The C-terminal domain of an AMP-binding enzyme offers a nanobody a mixed surface. Oily strand residues, several of them aromatic, lie close to acidic ones, and loops with exposed backbone run alongside. A good binder has to cover the oily part without stranding its own polar groups, and still find partners for the charges nearby. The target is this bacterial domain, shown here in full.

Target sequence: MLTDGWFHTGDIGYLDEDGFLFLVDRAKDMVLRSGENVYCAEVEAAIYEHPAVAEAAVFAVPDERHGEVVGVAVVLLPDAELTAADLQAHTRTLIAGFKVPEHVWFRDESLPRNANGKFVKRQLREDLVGTPTAV

The binder is a nanobody, which meets its target mainly through three variable loops, CDR1, CDR2 and CDR3. Residues are numbered sequentially along each chain.

Starting binder sequence: QVQLVESGGGLVQAGDSLRLSCAASGRTSFLNMYGWFRQAPGKERERVASIFTPLGYIDYADSVKGRFTISRDNAKRTLYLQMNTLKPEDTAVYYCAAKVGGRPTYWGQGTQVTVSS

Modelled complex:
């Protein structure tokens, strides 16, 4: 049915074992990597399937070769451990390799949110791009 | 531990509206996936609506699209289901559910909704 576990409709999504369904509009929140659209929501959905992940926000990172590449800021659950390599390997089992984050930042504190509880990705990019990553 | 307590169920007539609430307590700061599920007698539990709060992703079962609205009040730690234009086939026990990503789901005890003709 689905080539990569995703629906063939204009909506991107997948179903977990309890019936939670992640459906996303073709959103403007994307990374343009070597001319390929990488929708942040697709990458985030894959990352959030990992039981160690409490918060994740995916965003574009400038790159000389590709124009942009995929980056992610991650907060782990208090008792969980996860390396960047383990997160990348997990993600590769769910989505195409070029969509897997090339830059991973682990944060000790909750990611910044606006009054509606949504992550403020502009602030994350400003704070993190250019700083050392876990990979 | 997380505790989920549903309220707002009852007996209503077809065409009526009803609003369900689900109060979350305990260690809730990491919960990021919330949903309403329902189970009619003799049937499997089915997803009604879900929300992925930090990113604002919302999904509805086809049978309730346009009639039901899921929402969450972050400050009150309360999940809502606004059910409009109720039909007899909406009769079921409605369960609040919550989880962190790939971790097991926490379930409420359920609240009965009965829609008569």
């Amino acid at each position: 049915m689905l080539t990569d576990g995703w629906f063939h409709t204009g909506d991107i999504g997948y179903l977990d074992e309890d019936g939670f369904l992640f459906l996303v509009d073709r959103a403007k929140d994307m990374v343009l990597r070597s001319g390929e659209n990488v929708y942040c929501a697709e990458v985030e959905a894959a990352i959030y399937e990992h039981p160690a992940v409490a918060e994740a926000a995916v965003f574009a990172v400038p790159d000389e070769r590709h124009g942009e590449v995929v980056g992610v800021a991650v907060v782990l659950l208090p008792d969980a451990e996860l390396t960047a390599a383990d997160l990348q390997a997990h993600t590769r089992t769910l989505i195409a390799g070029f969509k897997v984050p090339e830059h991973v930042w682990f944060r000790d504190e909750s990611l910044p949110r606006n009054a509606n509880g949504k992550f403020v990705k502009r602030q994350l990019r400003e704070d993190l791009v250019g700083t050392p990553t876990a990979v | 531990q997380v505790q989920l307590v549903e309220s707002g169920g009852g007996l209503v007539q077809a065409g009526d509206s009803l609003r369900l609430s689900c109060a979350a307590s305990g260690r809730t700061s990491f919960l990021n996936m919330y949903g309403w599920f329902r189970q009619a007698p003799g049937k499997e539990r089915e997803r009604v609506a879900s929300i992925f709060t930090p990113l604002g992703y919302i999904d509805y079962a086809d049978s309730v699209k346009g009639r039901f609205t899921i929402s969450r009040d972050n400050a009150k730690r309360t999940l809502y289901l606004q059910m409009n234009t109720l039909k007899p086939e909406d009769t079921a026990v409605y369960y609040c559910a919550a989880k962190v990503g790939g971790r097991p789901t926490y379930w409420g005890q359920g609240t009965q909704v009965t829609v008569s003709s």

In the starting model, the binder's Phe52 and Tyr57 (CDR2) and Met33 (CDR1) cover oily target residues such as Phe20, Phe22 and Tyr48, while Lys99 (CDR3) pairs with the target's Asp16. Each step below changes the parent sequence, meaning the best design so far. Structures and outcomes alike are computed, not measured: each effect comes from comparing how a structure prediction model rates the interface before and after the change.

## Step 1: G56Y

How would you describe the impact of G56Y, a CDR2 mutation, on binding?

Prediction: Negative, most likely. Gly56 sits near the target's Lys118 but makes little contact with it. Tyrosine puts a large ring where there was no side chain, and the model doesn't settle on a reliable placement for it. The likeliest reason is bulk, though the contacts can't confirm that. Gly56 stays.

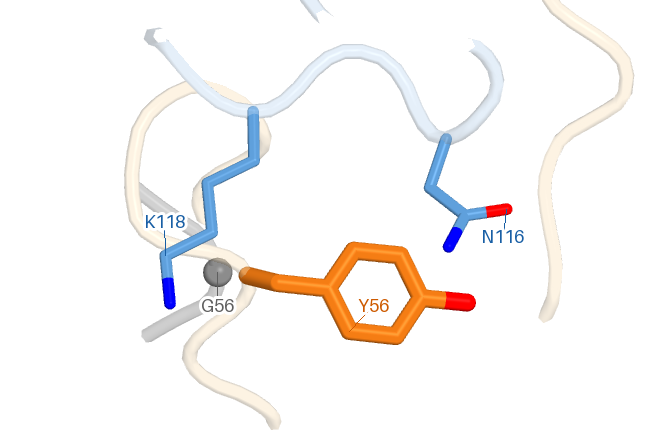
G56Y near the target's Asn116 and Lys118, with the old side chain in gray, the new one in orange and the target's residues in blue. In every panel, a dashed line is a polar contact in that particular model; only those that persist from model to model count as bonds in the text.

## Step 2: S50M

Judge the S50M variant, also in CDR2: does binding to the target drop?

Prediction: Yes, it drops. Ser50 is a small residue lightly touching the target's Phe20 and Leu21. Methionine is oily, which ought to suit these neighbors, but it is also much longer, and its modelled position is uncertain. Perhaps there is too little room for it. The parent sequence keeps Ser50.

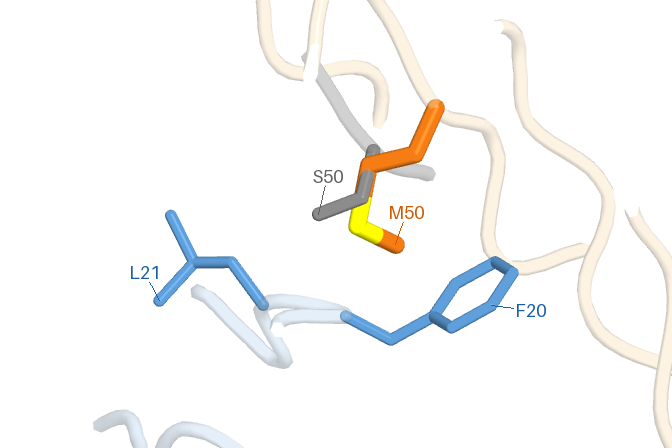
S50M beside the target's Phe20 and Leu21.

## Step 3: F30I

After F30I, in CDR1, how well does this binder bind?

Prediction: Probably about as well as before. Phe30 rests against the target's Ala54, Leu77 and Pro78, whereas Ile30 keeps only Leu77. Both side chains are oily, so the surviving contact may be the one that matters most here. With no clear gain, the mutation isn't carried forward.

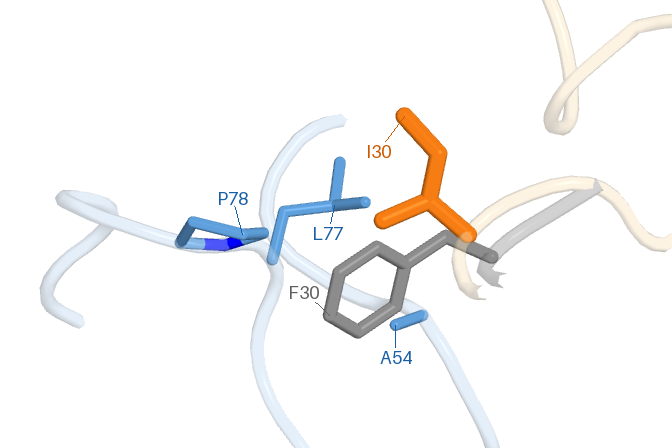
F30I beside the target's Ala54, Leu77 and Pro78.

## Step 4: K99Y

If K99Y went into CDR3 of the binder, would the complex with the target be more or less stable?

Prediction: Less stable. Lys99 forms a salt bridge with the target's Asp16 and also lies against Phe20. Tyrosine could in principle stack on a phenylalanine, but it has no positive charge to offer the aspartate, and that probably explains the loss. The new ring has no dependable modelled position. Lys99 stays.

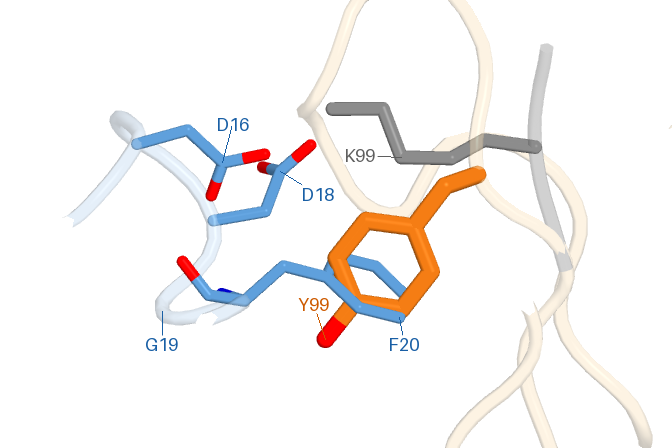
K99Y laid onto the earlier design's pose, near the target's Asp16, Asp18, Gly19 and Phe20.

## Step 5: M33A and P54V

Do M33A (CDR1) and P54V (CDR2), made together, impair binding of this binder to the target?

Prediction: Yes, binding is impaired. Met33 covers the target's Phe20 and Phe22, and alanine has far less oily surface to do so. Pro54 touches Phe119 and shares a backbone hydrogen bond with it; valine's placement there is unclear, as is that of Ala33. Lost oily cover at position 33 is a plausible cause, but the pair can't be separated. Neither mutation is kept.

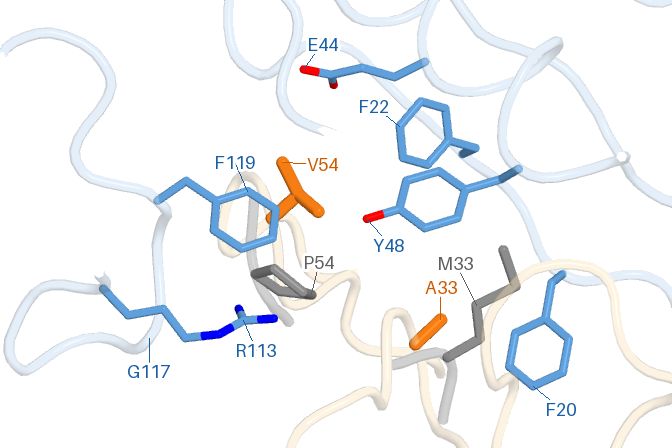
M33A and P54V, with the target's Phe20, Phe22, Glu44, Tyr48, Arg113, Gly117 and Phe119.

## Step 6: V100R

Does the V100R variant, changed in CDR3, bind the target more tightly than the parent sequence does?

Prediction: Yes, much more tightly. Val100 only leans on the target's Leu77. Arg100 gives that up, and its side chain instead hydrogen-bonds to the backbone of His50 and Val53. A long, polar side chain can probably use exposed loop backbone that valine cannot.

Other contacts shift too. Pro54 now meets Tyr48 and makes a backbone hydrogen bond to Arg113, and Tyr57 reaches Trp6, while Phe30 and Asn32 lose their contacts with Ala54. V100R joins the parent sequence.

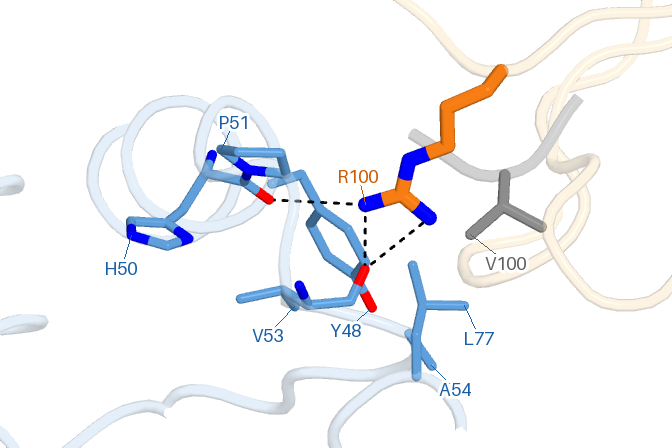
V100R near the target's Tyr48, His50, Pro51, Val53, Ala54 and Leu77.

## Step 7: D59K

How would you describe the impact of D59K, in CDR2, on binding?

Prediction: Strongly negative, most likely. Asp59 lies against the target's Leu21. Lysine swaps a short acidic side chain for a long basic one, and the model finds no reliable spot for it. A long charged chain is probably a poor neighbor for leucine. Asp59 stays.

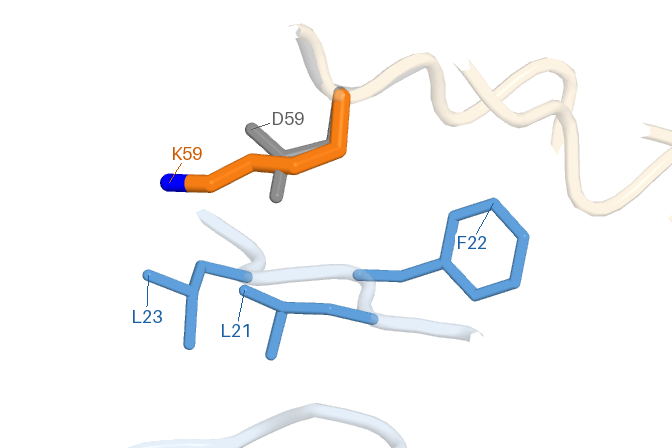
D59K laid onto the earlier design's pose, near the target's Leu21, Phe22 and Leu23.

## Step 8: F52L

Judge the F52L variant, in CDR2: does binding to the target drop?

Prediction: Yes, it drops sharply. Phe52 sits among three aromatic target residues, Trp6, Phe22 and Tyr48. Leucine is oily as well, but it is smaller and has no ring to lay against them, which may be why the model no longer places this side chain with confidence. Phe52 stays.

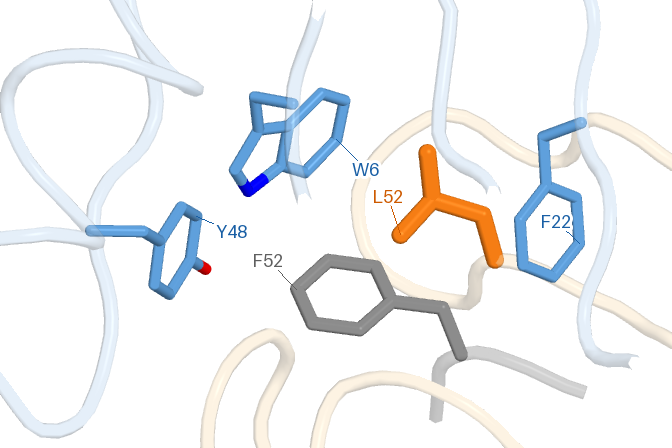
F52L among the target's Trp6, Phe22 and Tyr48.

## Step 9: S29A and G35M

After S29A and G35M, both in CDR1, how well does this binder bind?

Prediction: Probably less well than before. Position 29 only grazes the target with either residue. Met35 gains contact with the target's Leu21, yet Met33 loses Phe20, and Phe37 loses both Gly19 and Phe20. New contacts appear as well, including a salt bridge from Lys99 to Asp4. Methionine's bulk may have disturbed its neighbors, but the two mutations were tested only together. Neither is kept.

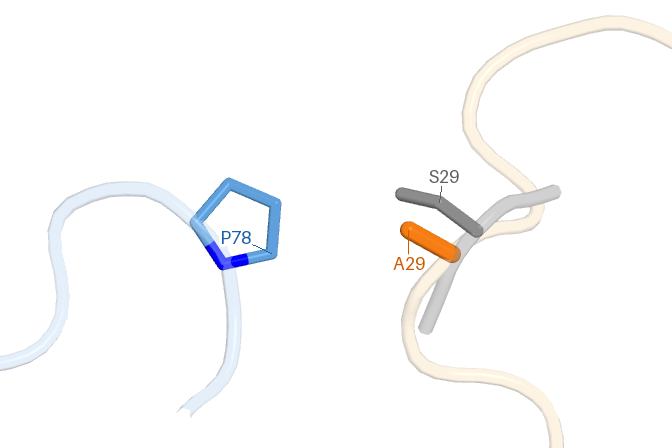
S29A beside the target's Pro78.

## Step 10: S50A

If S50A went into CDR2 of the binder, would the complex with the target be more or less stable?

Prediction: More stable. Ser50 touches the target's Phe20 and Phe22, and its side chain hydrogen-bonds to the backbone of Leu21. Ala50 keeps both phenylalanines but gives up that bond, and Arg47 loses one to the backbone of Gly19. The contact list alone would not foretell a gain; perhaps a small, nonpolar side chain simply suits the oily surroundings better. S50A joins the parent sequence.

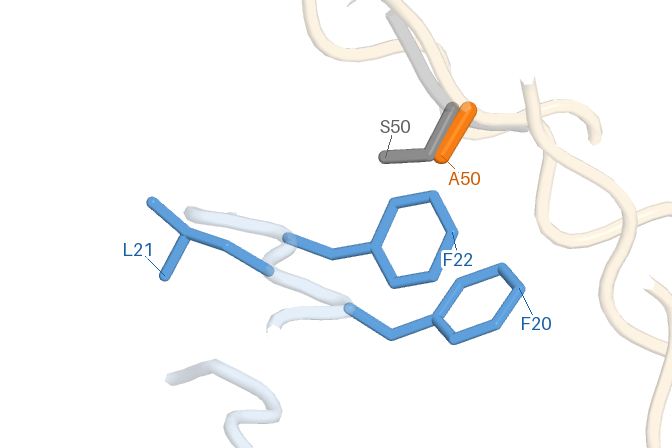
S50A near the target's Phe20, Leu21 and Phe22.

## Step 11: P54G

Does P54G, in CDR2, impair binding of this binder to the target?

Prediction: Yes, binding is badly impaired. Pro54 covers the target's Tyr48 and makes a backbone hydrogen bond to Arg113. Gly54 keeps that bond and adds another to Tyr48, and Thr53 and Arg100 also gain hydrogen bonds. What disappears is Pro54's oily contact with Tyr48, along with Tyr57's with Trp6. The extra bonds apparently don't make up for the lost nonpolar surface. Pro54 stays.

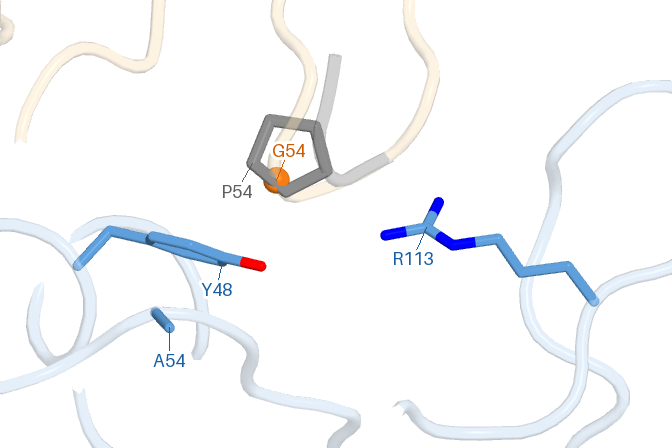
P54G near the target's Tyr48, Ala54 and Arg113.

## Step 12: G101L

Does the G101L variant, changed in CDR3, bind the target more tightly than the parent sequence does?

Prediction: No, less tightly. Gly101 just grazes the target's Tyr14, while Leu101 settles against Tyr14 and Glu49. Asn32 and Arg100 gain hydrogen bonds to the backbone of Tyr48. Against that, Met33 and Phe52 both lose Trp6, and Leu55 loses Glu44. The added bulk may win local contact at the expense of the aromatic cluster. Gly101 stays.

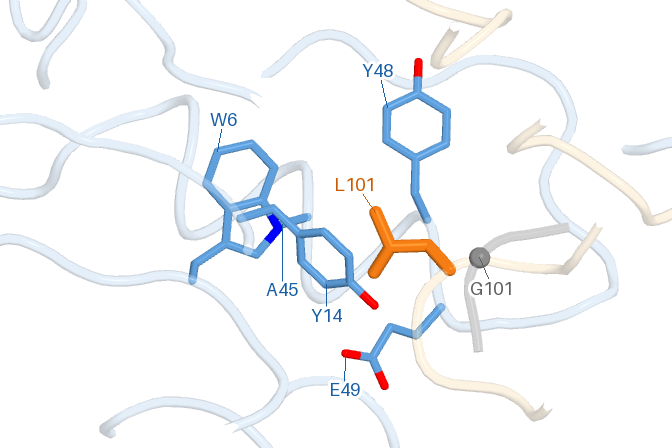
G101L near the target's Trp6, Tyr14, Ala45, Tyr48 and Glu49.

## Step 13: L55K

How would you describe the impact of L55K, in CDR2, on binding?

Prediction: Strongly negative, most likely. Leu55 nestles against the target's Glu44, Tyr48 and Phe119. Lysine might be expected to pair with the glutamate, but no trustworthy placement emerges. Putting a charge beside two aromatic residues probably costs more than it returns. Leu55 stays.

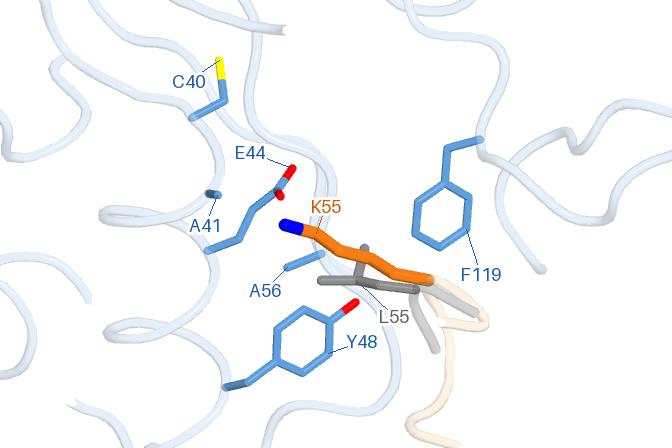
L55K laid onto the earlier design's pose, near the target's Cys40, Ala41, Glu44, Tyr48, Ala56 and Phe119.

## Step 14: D59N and R103L

Judge the variant with D59N (CDR2) and R103L (CDR3): does binding to the target drop?

Prediction: No, it climbs. Asn59 still lies against the target's Leu21, as Asp59 did, but without the negative charge. Arg103 only brushes Pro51, and Leu103 has no lasting contact at all. Arg47 recovers its hydrogen bond to the backbone of Gly19. Removing charges that had no evident partner may help, though the gain can't be assigned to either mutation. Both join the parent sequence.

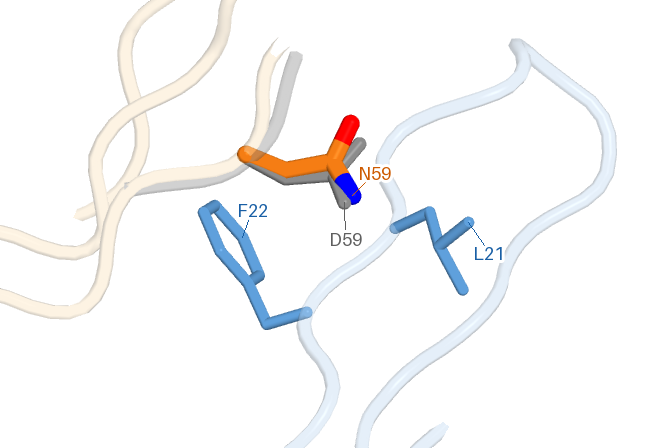
D59N near the target's Leu21 and Phe22.

## Step 15: F52Y

After F52Y, in CDR2, how well does this binder bind?

Prediction: Probably much less well than before. Tyr52 keeps the ring and its contacts with the target's Trp6 and Phe22, but loses Tyr48. Around it, Met33 and Tyr57 lose Trp6, and Leu55 loses Tyr48, while Lys99 gains a hydrogen bond to Tyr14. The added hydroxyl is probably unwelcome in such an oily spot. Phe52 stays.

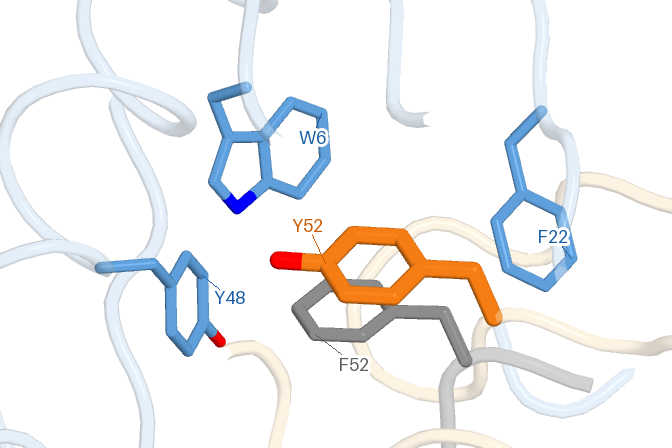
F52Y among the target's Trp6, Phe22 and Tyr48.

## What this target wants from a binder

The best design overall carries V100R, S50A, D59N and R103L, and is predicted to bind far better than the starting binder.

Final binder sequence: QVQLVESGGGLVQAGDSLRLSCAASGRTSFLNMYGWFRQAPGKERERVAAIFTPLGYINYADSVKGRFTISRDNAKRTLYLQMNTLKPEDTAVYYCAAKRGGLPTYWGQGTQVTVSS

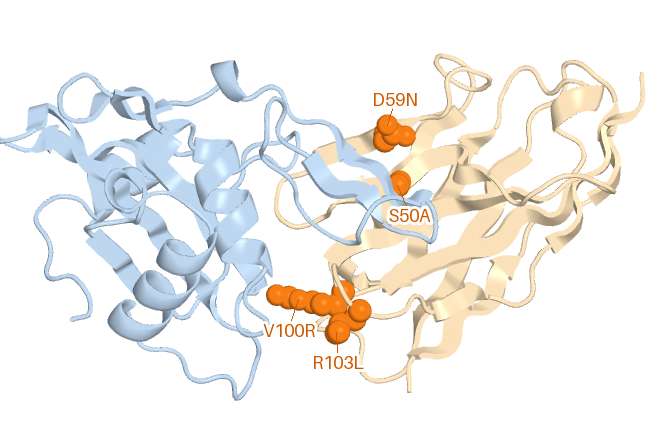
The whole final complex, with the target in pale blue, the binder in pale orange and the side chains that differ from the start as orange spheres.

The predictions favor an oily CDR2 centered on Phe52, which meets the target's Trp6, Phe22 and Tyr48. Here both the ring and its lack of a polar group seem to matter, since leucine and tyrosine each fare much worse. Leu55 and Pro54 extend this surface, and lysine at 55 or glycine at 54 is predicted to be costly. Position 50, facing Phe20 and Phe22, favors small and nonpolar: alanine over serine, and serine over methionine.

Polar groups pay where they have a partner. Lys99 answers Asp16, and Arg100 reaches the loop backbone at His50 and Val53. Beside Leu21, position 59 tolerates asparagine but not lysine; whether asparagine itself improves on aspartate is unsettled, because it arrived with R103L.

Position 30 is more forgiving, with phenylalanine and isoleucine about equal. Met33 looks useful against the phenylalanines, but its only test was shared with P54V. Finally, the predictions advise against adding bulk at Gly56 and Gly101, and perhaps at Gly35, where the evidence is shared with S29A. At Gly101, new contacts came with a weaker predicted interface, a reminder to ask what a mutation displaces as well as what it touches.